# Designing a minibinder against the ISO-S3 31 kDa protein

The target was the ISO-S3 31 kDa protein from Bacteroidota, possibly just one domain of it. Its site spanned helices and loops, mixing hydrophobic and charged side chains.

Target sequence: MKHTNLIKDYQVKAPNRLWVADITYLGNRENPAYLSLITDAYSKKIVGYDVSDSLASTSSLKALKSALKKEKIEELIHHSDRGLQYCSDDYQKVLNQYNIRCSMTQESDPYENAIAERINGILKQEYDIDKFNVNLQCRKKLVADVIKIYNEKRPHFSNHFLTPKQMHTQQELVPKLYKRKSDTVGKTVPLD

Starting binder, 64 residues: DDDERMKKLKKELKKKLKKLAKALKNGSDPDVIDEALEEFLRAIFRLQVFKIFRRIEKEEEDDD

This is the structural model for those sequences.
């Protein structure tokens, strides 16, 4: 099935309206590992993931299903590249079952999945998620803990310095650390 | 050797905290303060992740 890029001019204004999907490599030749991610574009929260030693579509499908189990969706766009995992019949059937609109990158459109690239960068550069030579079971434990810390503790400037979890719940909080000069209304990101 | 890595991570955290404190004391531009804050948070998270790795590594040894 041919899918176009539905998000070119789309502005996400709430959680669970746009999910971006990606697969990134965490392992090495001795201990191969791939991380399938589903990230909410509004909050930057990782809402689903799976760690596997292969690129089989079952791992990407597990990540999608874990997000669907935890999240309440109504009108959702799923955005990814044209990878074989996302184009698979099983993956597409789950999207159709949940009435999720499928969006995919186009070859002529650079920057079409910048959110996924940013999240991969954060996990690898700030959390060193790929820096440890560990077996798959240890990698799964490490990834689970890191994603929890990322979601709960890592603020984003694009989220008015809220963490992904805070932005995902859209709770209004007052920052206790400092205010930037441009924040004149006193309605800002809460910090503990 | 893990103790040495922990010591290096703690030293880096102290360095980044000192940089952030200096930027705040000097009334630096907001972009400079934001960068220093991000570097400080990164140092915290790296230390946390290393602690998680050591716990996982210890759990694997105890399972043997």
């Amino acid at each position: 099935m041919k899918h176009t890029n539905l998000i070119k001019d789309y502005q996400v204004k709430a959680p669970n309206r746009l999910w971006v999907a990606d697969i990134t490599y965490l392992g090495n030749r001795e201990n191969p590992a791939y991380l399938s991610l589903i990230t909410d574009a509004y909050s930057k929260k990782i809402v689903g993931y799976d760690v596997s030693d292969s690129l089989a579509s079952t791992s990407s499908l597990k990540a999608l299903k874990s997000a669907l189990k935890k999240e309440k969706i109504e009108e959702l766009i799923h955005h990814s590249d044209r990878g074989l995992q996302y184009c698979s019949d099983d993956y597409q059937k789950v999207l159709n079952q949940y009435n999720i609109r499928c969006s995919m990158t186009q070859e002529s459109d650079p920057y079409e999945n910048a959110i996924a690239e940013r999240i991969n960068g954060i996990l690898k550069q700030e959390y060193d998620i790929d820096k440890f030579n560990v077996n798959l079971q240890c990698r799964k434990k490490l990834v689970a803990d890191v994603i929890k810390i990322y979601n709960e503790k890592r603020p984003h400037f694009s989220n008015h310095f809220l963490t992904p979890k805070q932005m995902h719940t859209q709770q209004e909080l007052v920052p206790k650390l400092y205010k930037r000069k441009s924040d004149t209304v006193g309605k800002t990101v809460p910090l503990d | 050797d893990d103790d040495e890595r922990m010591k290096k991570l703690k030293k880096e955290l102290k360095k980044k905290l000192k940089k952030l404190a200096k930027a705040l004391k000097n009334g630096s531009d907001p972009d400079v303060i934001d960068e220093a804050l991000e570097e400080f948070l990164r140092a915290i998270f790296r230390l946390q992740v290393f602690k998680i790795f050591r716990r996982i590594e210890k759990e694997e040894e105890d399972d043997d």

The binder's second helix, where every edit fell, lay across the target from Phe157 and Phe161 past Tyr127 to Phe132 and Cys138. All structures and binding effects here are a model's predictions, not measurements.

## Mutant 1

With glutamate 38 changed to glutamine, the binder was predicted to track the starting design closely. Glu38 had formed salt bridges with the target's Arg118 and Arg154 but sat near the negative Glu126. Gln38 kept only the packing on target Phe157, so the lost attraction and repulsion may have cancelled.

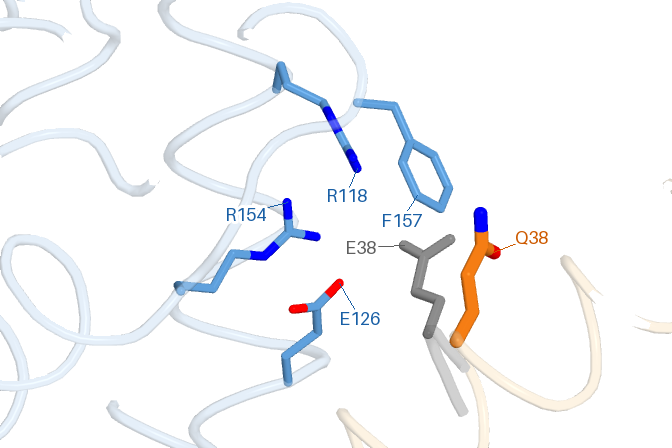
Glutamate 38 to glutamine near Arg118, Glu126, Arg154 and Phe157, with the old side chain gray, the new one orange and target residues blue. Each close-up shows one of several predicted models, with close polar atoms joined by dashes; the text goes by what most predictions agree on, which may be fewer bonds.

## Mutant 2

Glutamate 38 to methionine gave what was likely a far better binder than the start. Met38 also gave up the salt bridges, but packed against both Phe157 and Phe161 of the target. Since glutamine had not helped, the gain probably came from flexible, hydrophobic bulk meeting those rings. The edit was kept.

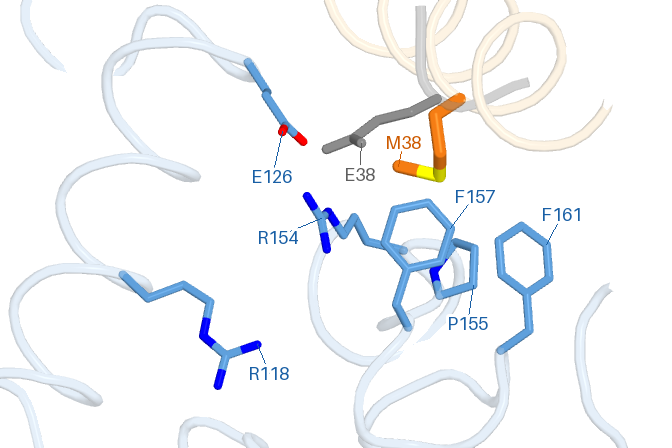
Glutamate 38 to methionine, with target Arg154, Phe157 and Phe161.

## Mutant 3

Arginine 46 to lysine plus phenylalanine 53 to tyrosine was predicted to enhance affinity over the best design so far. Lys46 retained the hydrogen bond to the target's Gln125 backbone and the salt bridge with Asp128, while Tyr53 still rested on target Phe132 and Val134. These unchanged contacts did not explain the gain. Both edits were carried forward.

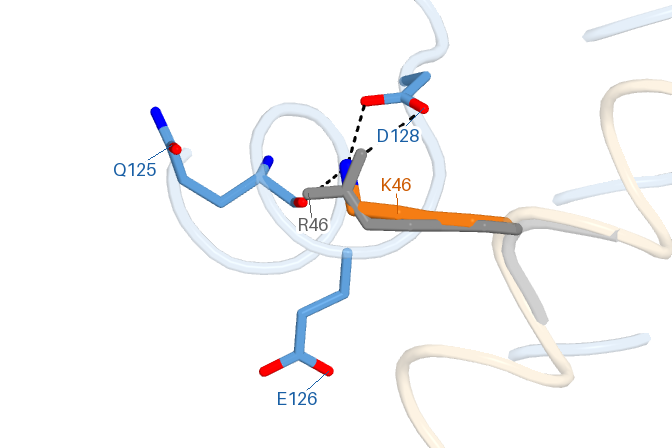
Arginine 46 to lysine, with target Gln125, Glu126 and Asp128.

## Mutant 4

After phenylalanine 45 to glycine and valine 49 to glycine, predicted binding was reduced. Phe45 had packed against the target's Tyr127, Ile149, Lys153 and Arg154, and Val49 against Tyr127 and Val146. The glycines only grazed the surface, and the binder shifted. Lost packing and a less stable helix were both plausible causes.

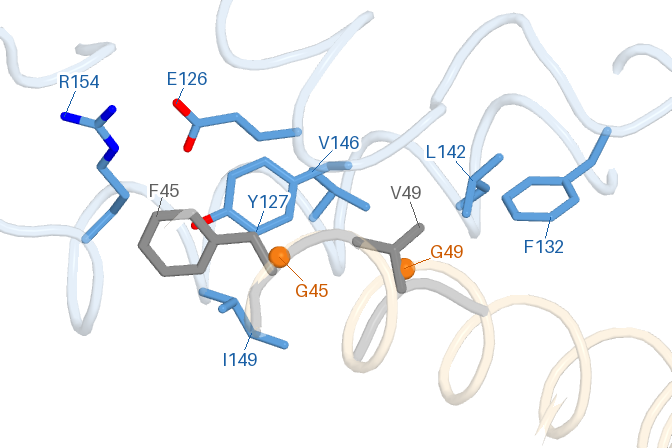
Phenylalanine 45 and valine 49 to glycine, with target Tyr127, Val146 and Ile149.

## Mutant 5

Glutamate 60 to glutamine left the computed affinity about unchanged. Gln60 stayed against target Cys138 but lost a hydrogen bond to Asn135, suggesting that neither that bond nor the charge mattered much. Glu60 stayed.

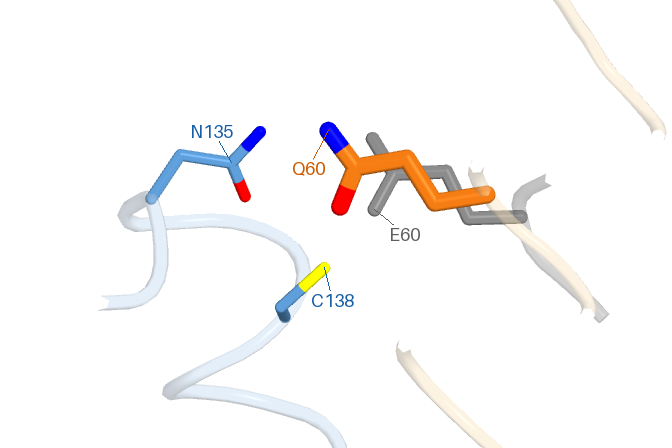
Glutamate 60 to glutamine, with target Asn135 and Cys138.

## Mutant 6

With phenylalanine 45 to tryptophan and glutamate 57 to leucine included, the binder was expected to match the best design so far. Trp45 kept the target's Tyr127 and Arg154, trading Ile149 and Lys153 for Pro155, so a larger ring apparently fitted. Position 57 only brushed target Val134 either way. Neither edit was retained.

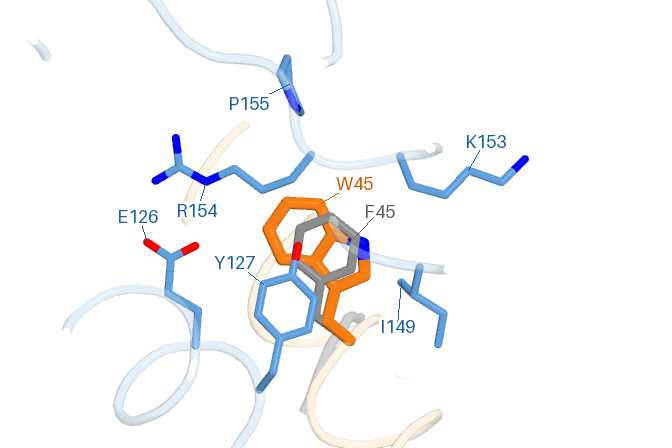
Phenylalanine 45 to tryptophan, with target Tyr127, Ile149, Arg154 and Pro155.

## Mutant 7

Glutamine 48 to glutamate was likely on par with the best design so far. Gln48 had scarcely reached target Ile149, and Glu48 made no lasting contact, so there was presumably little to lose. Gln48 remained.

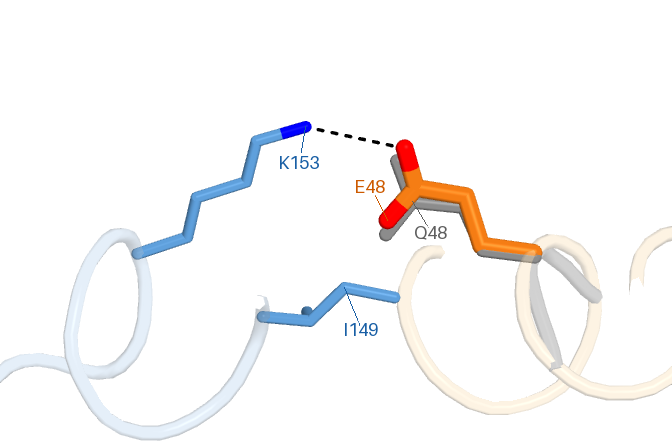
Glutamine 48 to glutamate, with target Ile149 and Lys153.

## Mutant 8

Leucine 37 to histidine was predicted to preserve affinity. Both side chains lay against target Phe161, and the binder's Glu35 picked up a contact with Phe157. The spot seemed to tolerate a more polar ring, but Leu37 was kept.

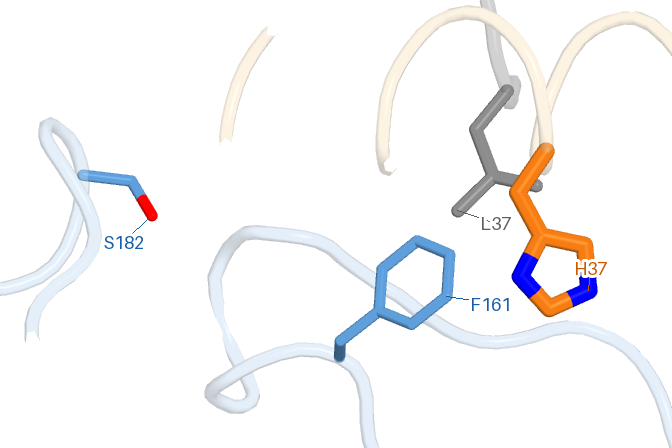
Leucine 37 to histidine, with target Phe161 and Ser182.

## Mutant 9

Modelled binding after lysine 46 to glutamate and phenylalanine 50 to glycine was sharply reduced, and the binder could not be placed reliably. Lys46 had engaged the target's Gln125 backbone and Asp128, which a glutamate would tend to repel. Glycine removed the ring that had covered target Phe132. Either edit could have been responsible.

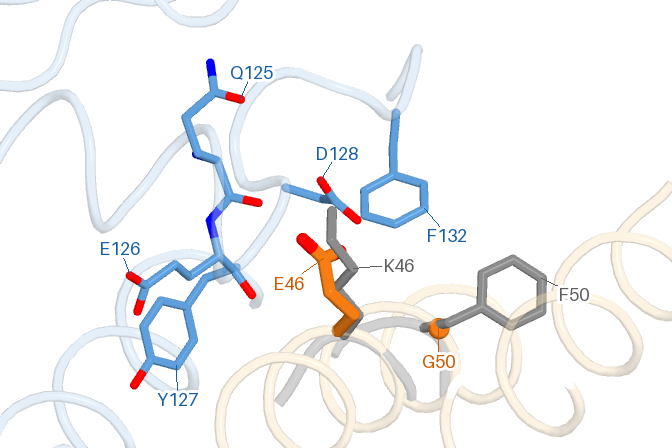
Lysine 46 to glutamate and phenylalanine 50 to glycine, laid onto the earlier pose, with target Gln125, Asp128 and Phe132.

## Mutant 10

Predicted affinity after aspartate 34 to methionine, arginine 42 to lysine and isoleucine 44 to arginine was improved. Asp34 had touched target Phe157, whereas Met34 packed against Phe161 and Tyr178, and the binder's Asp31 gained a hydrogen bond to Tyr178. Lys42 kept the salt bridge with target Glu126 and remained near Arg154, but escaped the like charge of Arg118. Position 44 made no stable contact before or after.

Better aromatic packing and less repulsion may both have helped, though no edit was tested alone. All three were carried forward.

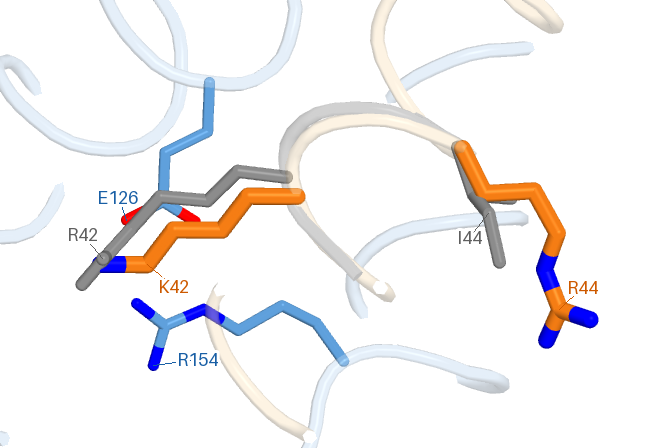
Arginine 42 to lysine and isoleucine 44 to arginine, with target Glu126 and Arg154.

## Mutant 11

With lysine 42 changed to phenylalanine, the binder was predicted to underperform the best design so far. Phe42 still leaned on target Glu126 but could not form the salt bridge. The binder's Arg5 also lost its pairing with Asp128, and Asp31 its bond to Tyr178. A positive charge at 42 seemed worthwhile despite the nearby target Arg154.

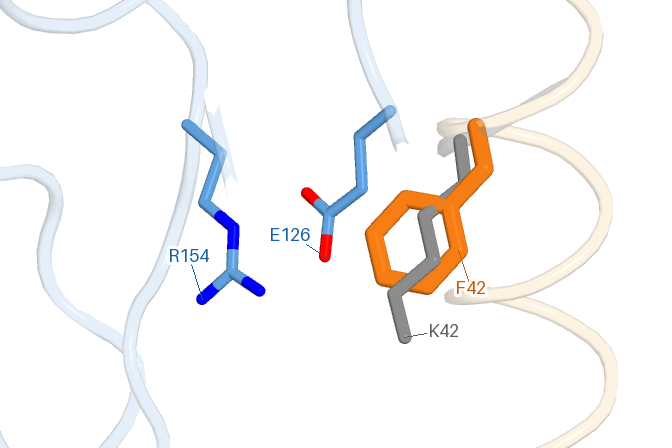
Lysine 42 to phenylalanine, with target Glu126 and Arg154.

## Mutant 12

Leucine 37 to phenylalanine, phenylalanine 45 to tyrosine and glutamine 48 to arginine made what was likely a far poorer binder. Phe37 still met target Phe161, and Arg48 met Ile149, as Gln48 by then did. Tyr45 kept Tyr127, Ile149 and Lys153 but lost Arg154, as did the binder's Met38, and the bond from Asp31 to target Tyr178 disappeared. These modest changes did not readily explain so large a drop.

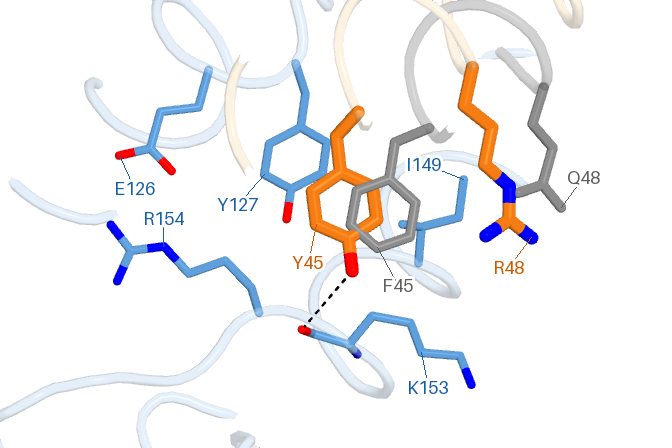
Phenylalanine 45 to tyrosine and glutamine 48 to arginine, with target Tyr127, Ile149, Lys153 and Arg154.

## Mutant 13

Leucine 37 to isoleucine, phenylalanine 45 to methionine and tyrosine 53 to tryptophan were together predicted to reduce affinity greatly. No trustworthy pose emerged. The original residues had covered the target's Phe161, Tyr127 and Phe132, respectively, so three hydrophobic contacts were altered at once. Shape may have mattered as well as hydrophobicity.

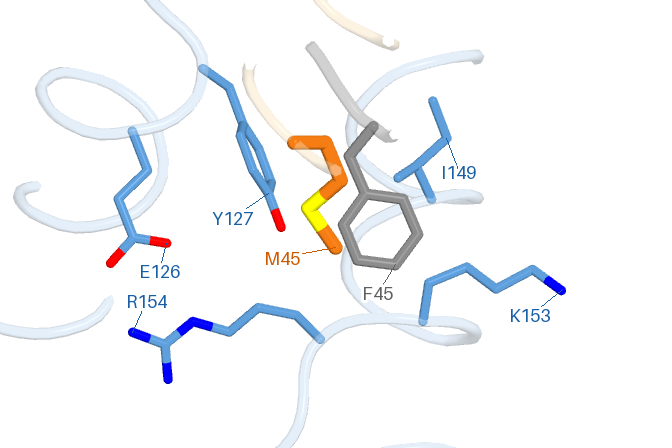
Phenylalanine 45 to methionine, with target Tyr127, Ile149, Lys153 and Arg154.

## Mutant 14

After glutamate 35 to arginine and methionine 38 to phenylalanine, binding was tentatively predicted to weaken. Glu35 had touched target Phe157 and paired with Arg180, while Arg35 held neither. Phe38 kept the target's Arg154 and Phe161 but lost Pro155 and Phe157. The charge reversal, the more rigid side chain or both may have hurt.

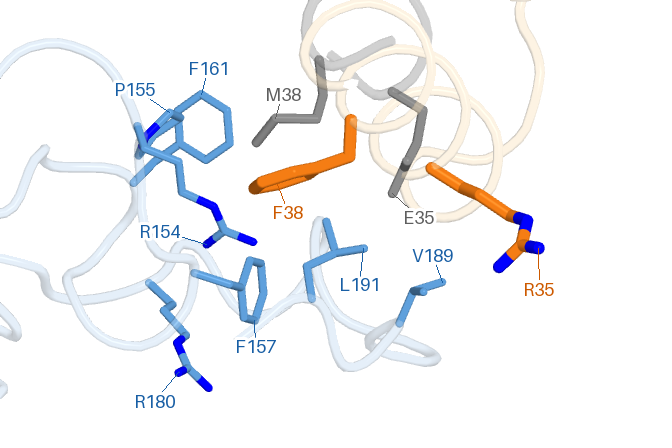
Glutamate 35 to arginine and methionine 38 to phenylalanine, with target Pro155, Phe157, Phe161 and Arg180.

## Mutant 15

Computed affinity after tyrosine 53 to threonine was far lower. Tyr53 had spanned the target's Phe132 and Val134, but Thr53 reached only Phe132. The binder shifted, and even its distant contacts with target Tyr178 were lost. This single edit suggested that a ring at 53 helped anchor the whole helix.

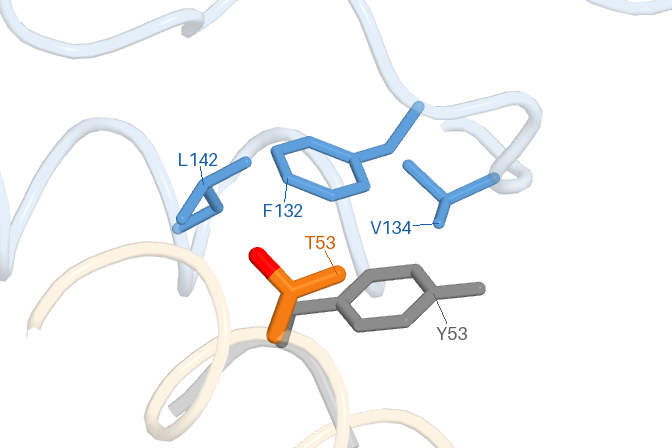
Tyrosine 53 to threonine, with target Phe132, Val134 and Leu142.

## Mutant 16

With methionine 34 to leucine, phenylalanine 45 to isoleucine and tyrosine 53 to aspartate included, the binder was expected to fall far behind the best design so far. Its placement was too uncertain to assign contacts. Met34 had reached target Phe161 and Tyr178, and Phe45 the Tyr127 patch. Given the threonine result, a small, charged residue facing target Phe132 and Val134 was a reasonable suspect, though not isolated.

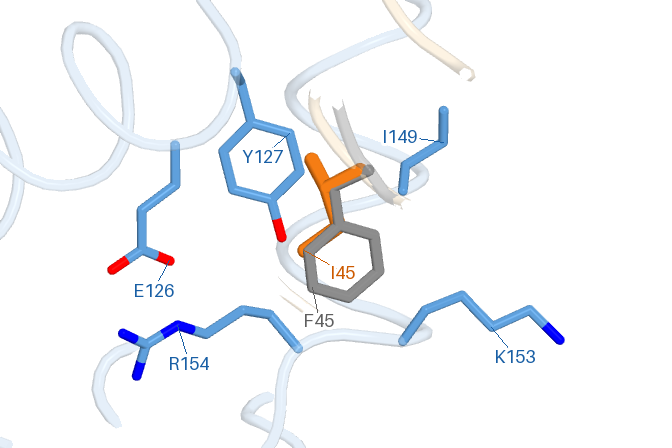
Phenylalanine 45 to isoleucine, laid onto the earlier pose, with target Tyr127, Ile149 and Arg154.

## Mutant 17

Lysine 42 to valine with phenylalanine 45 to glycine likely gave a poorer binder. Val42 touched target Glu126 without a salt bridge, Gly45 hardly reached Glu126 and Tyr127, and the binder moved. This echoed the earlier predicted losses involving these positions, without separating their effects.

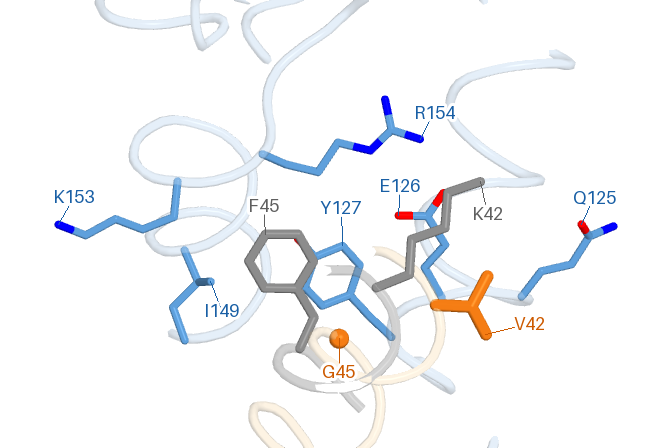
Lysine 42 to valine and phenylalanine 45 to glycine, with target Glu126, Tyr127, Ile149 and Arg154.

## What the target wanted

The best design overall was mutant 10, predicted to bind far better than the start, with a confidently modelled interface. It carried Met34, Met38, Lys42, Arg44, Lys46 and Tyr53.

Final sequence: DDDERMKKLKKELKKKLKKLAKALKNGSDPDVIMEALMEFLKARFKLQVFKIYRRIEKEEEDDD

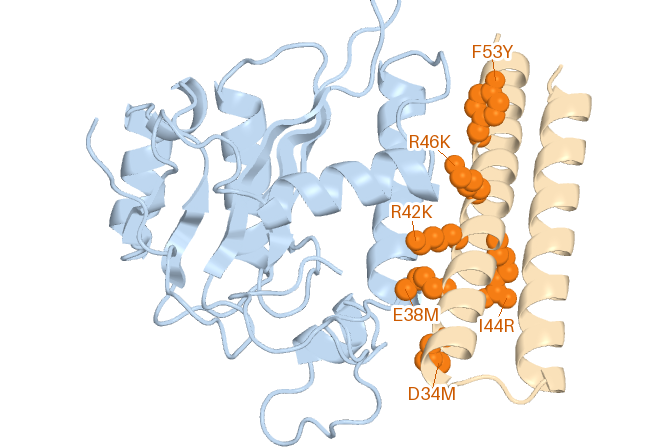
The final complex, with the target pale blue, the binder pale orange and side chains that differ from the start as orange spheres.

The predictions favored a helix with hydrophobic side chains along the site. The clearest single-edit evidence supported methionine at binder position 38, against target Phe157 and Phe161, and tyrosine over a small residue at 53, against Phe132 and Val134. Combined edits also pointed to methionine at 34 near target Tyr178, phenylalanine or tryptophan at 45 and valine at 49 around Tyr127, and phenylalanine at 50 on Phe132.

Beside that packing, they favored a positive binder residue at 42 for target Glu126 and, less certainly, lysine at 46 for Asp128 and glutamate at 35 for Arg180. Positions 37, 48, 57 and 60 tolerated some substitution without gain. The changes to avoid, by these predictions, were shrinking the hydrophobic anchors, removing or reversing those charges, and reshaping several packing residues at once.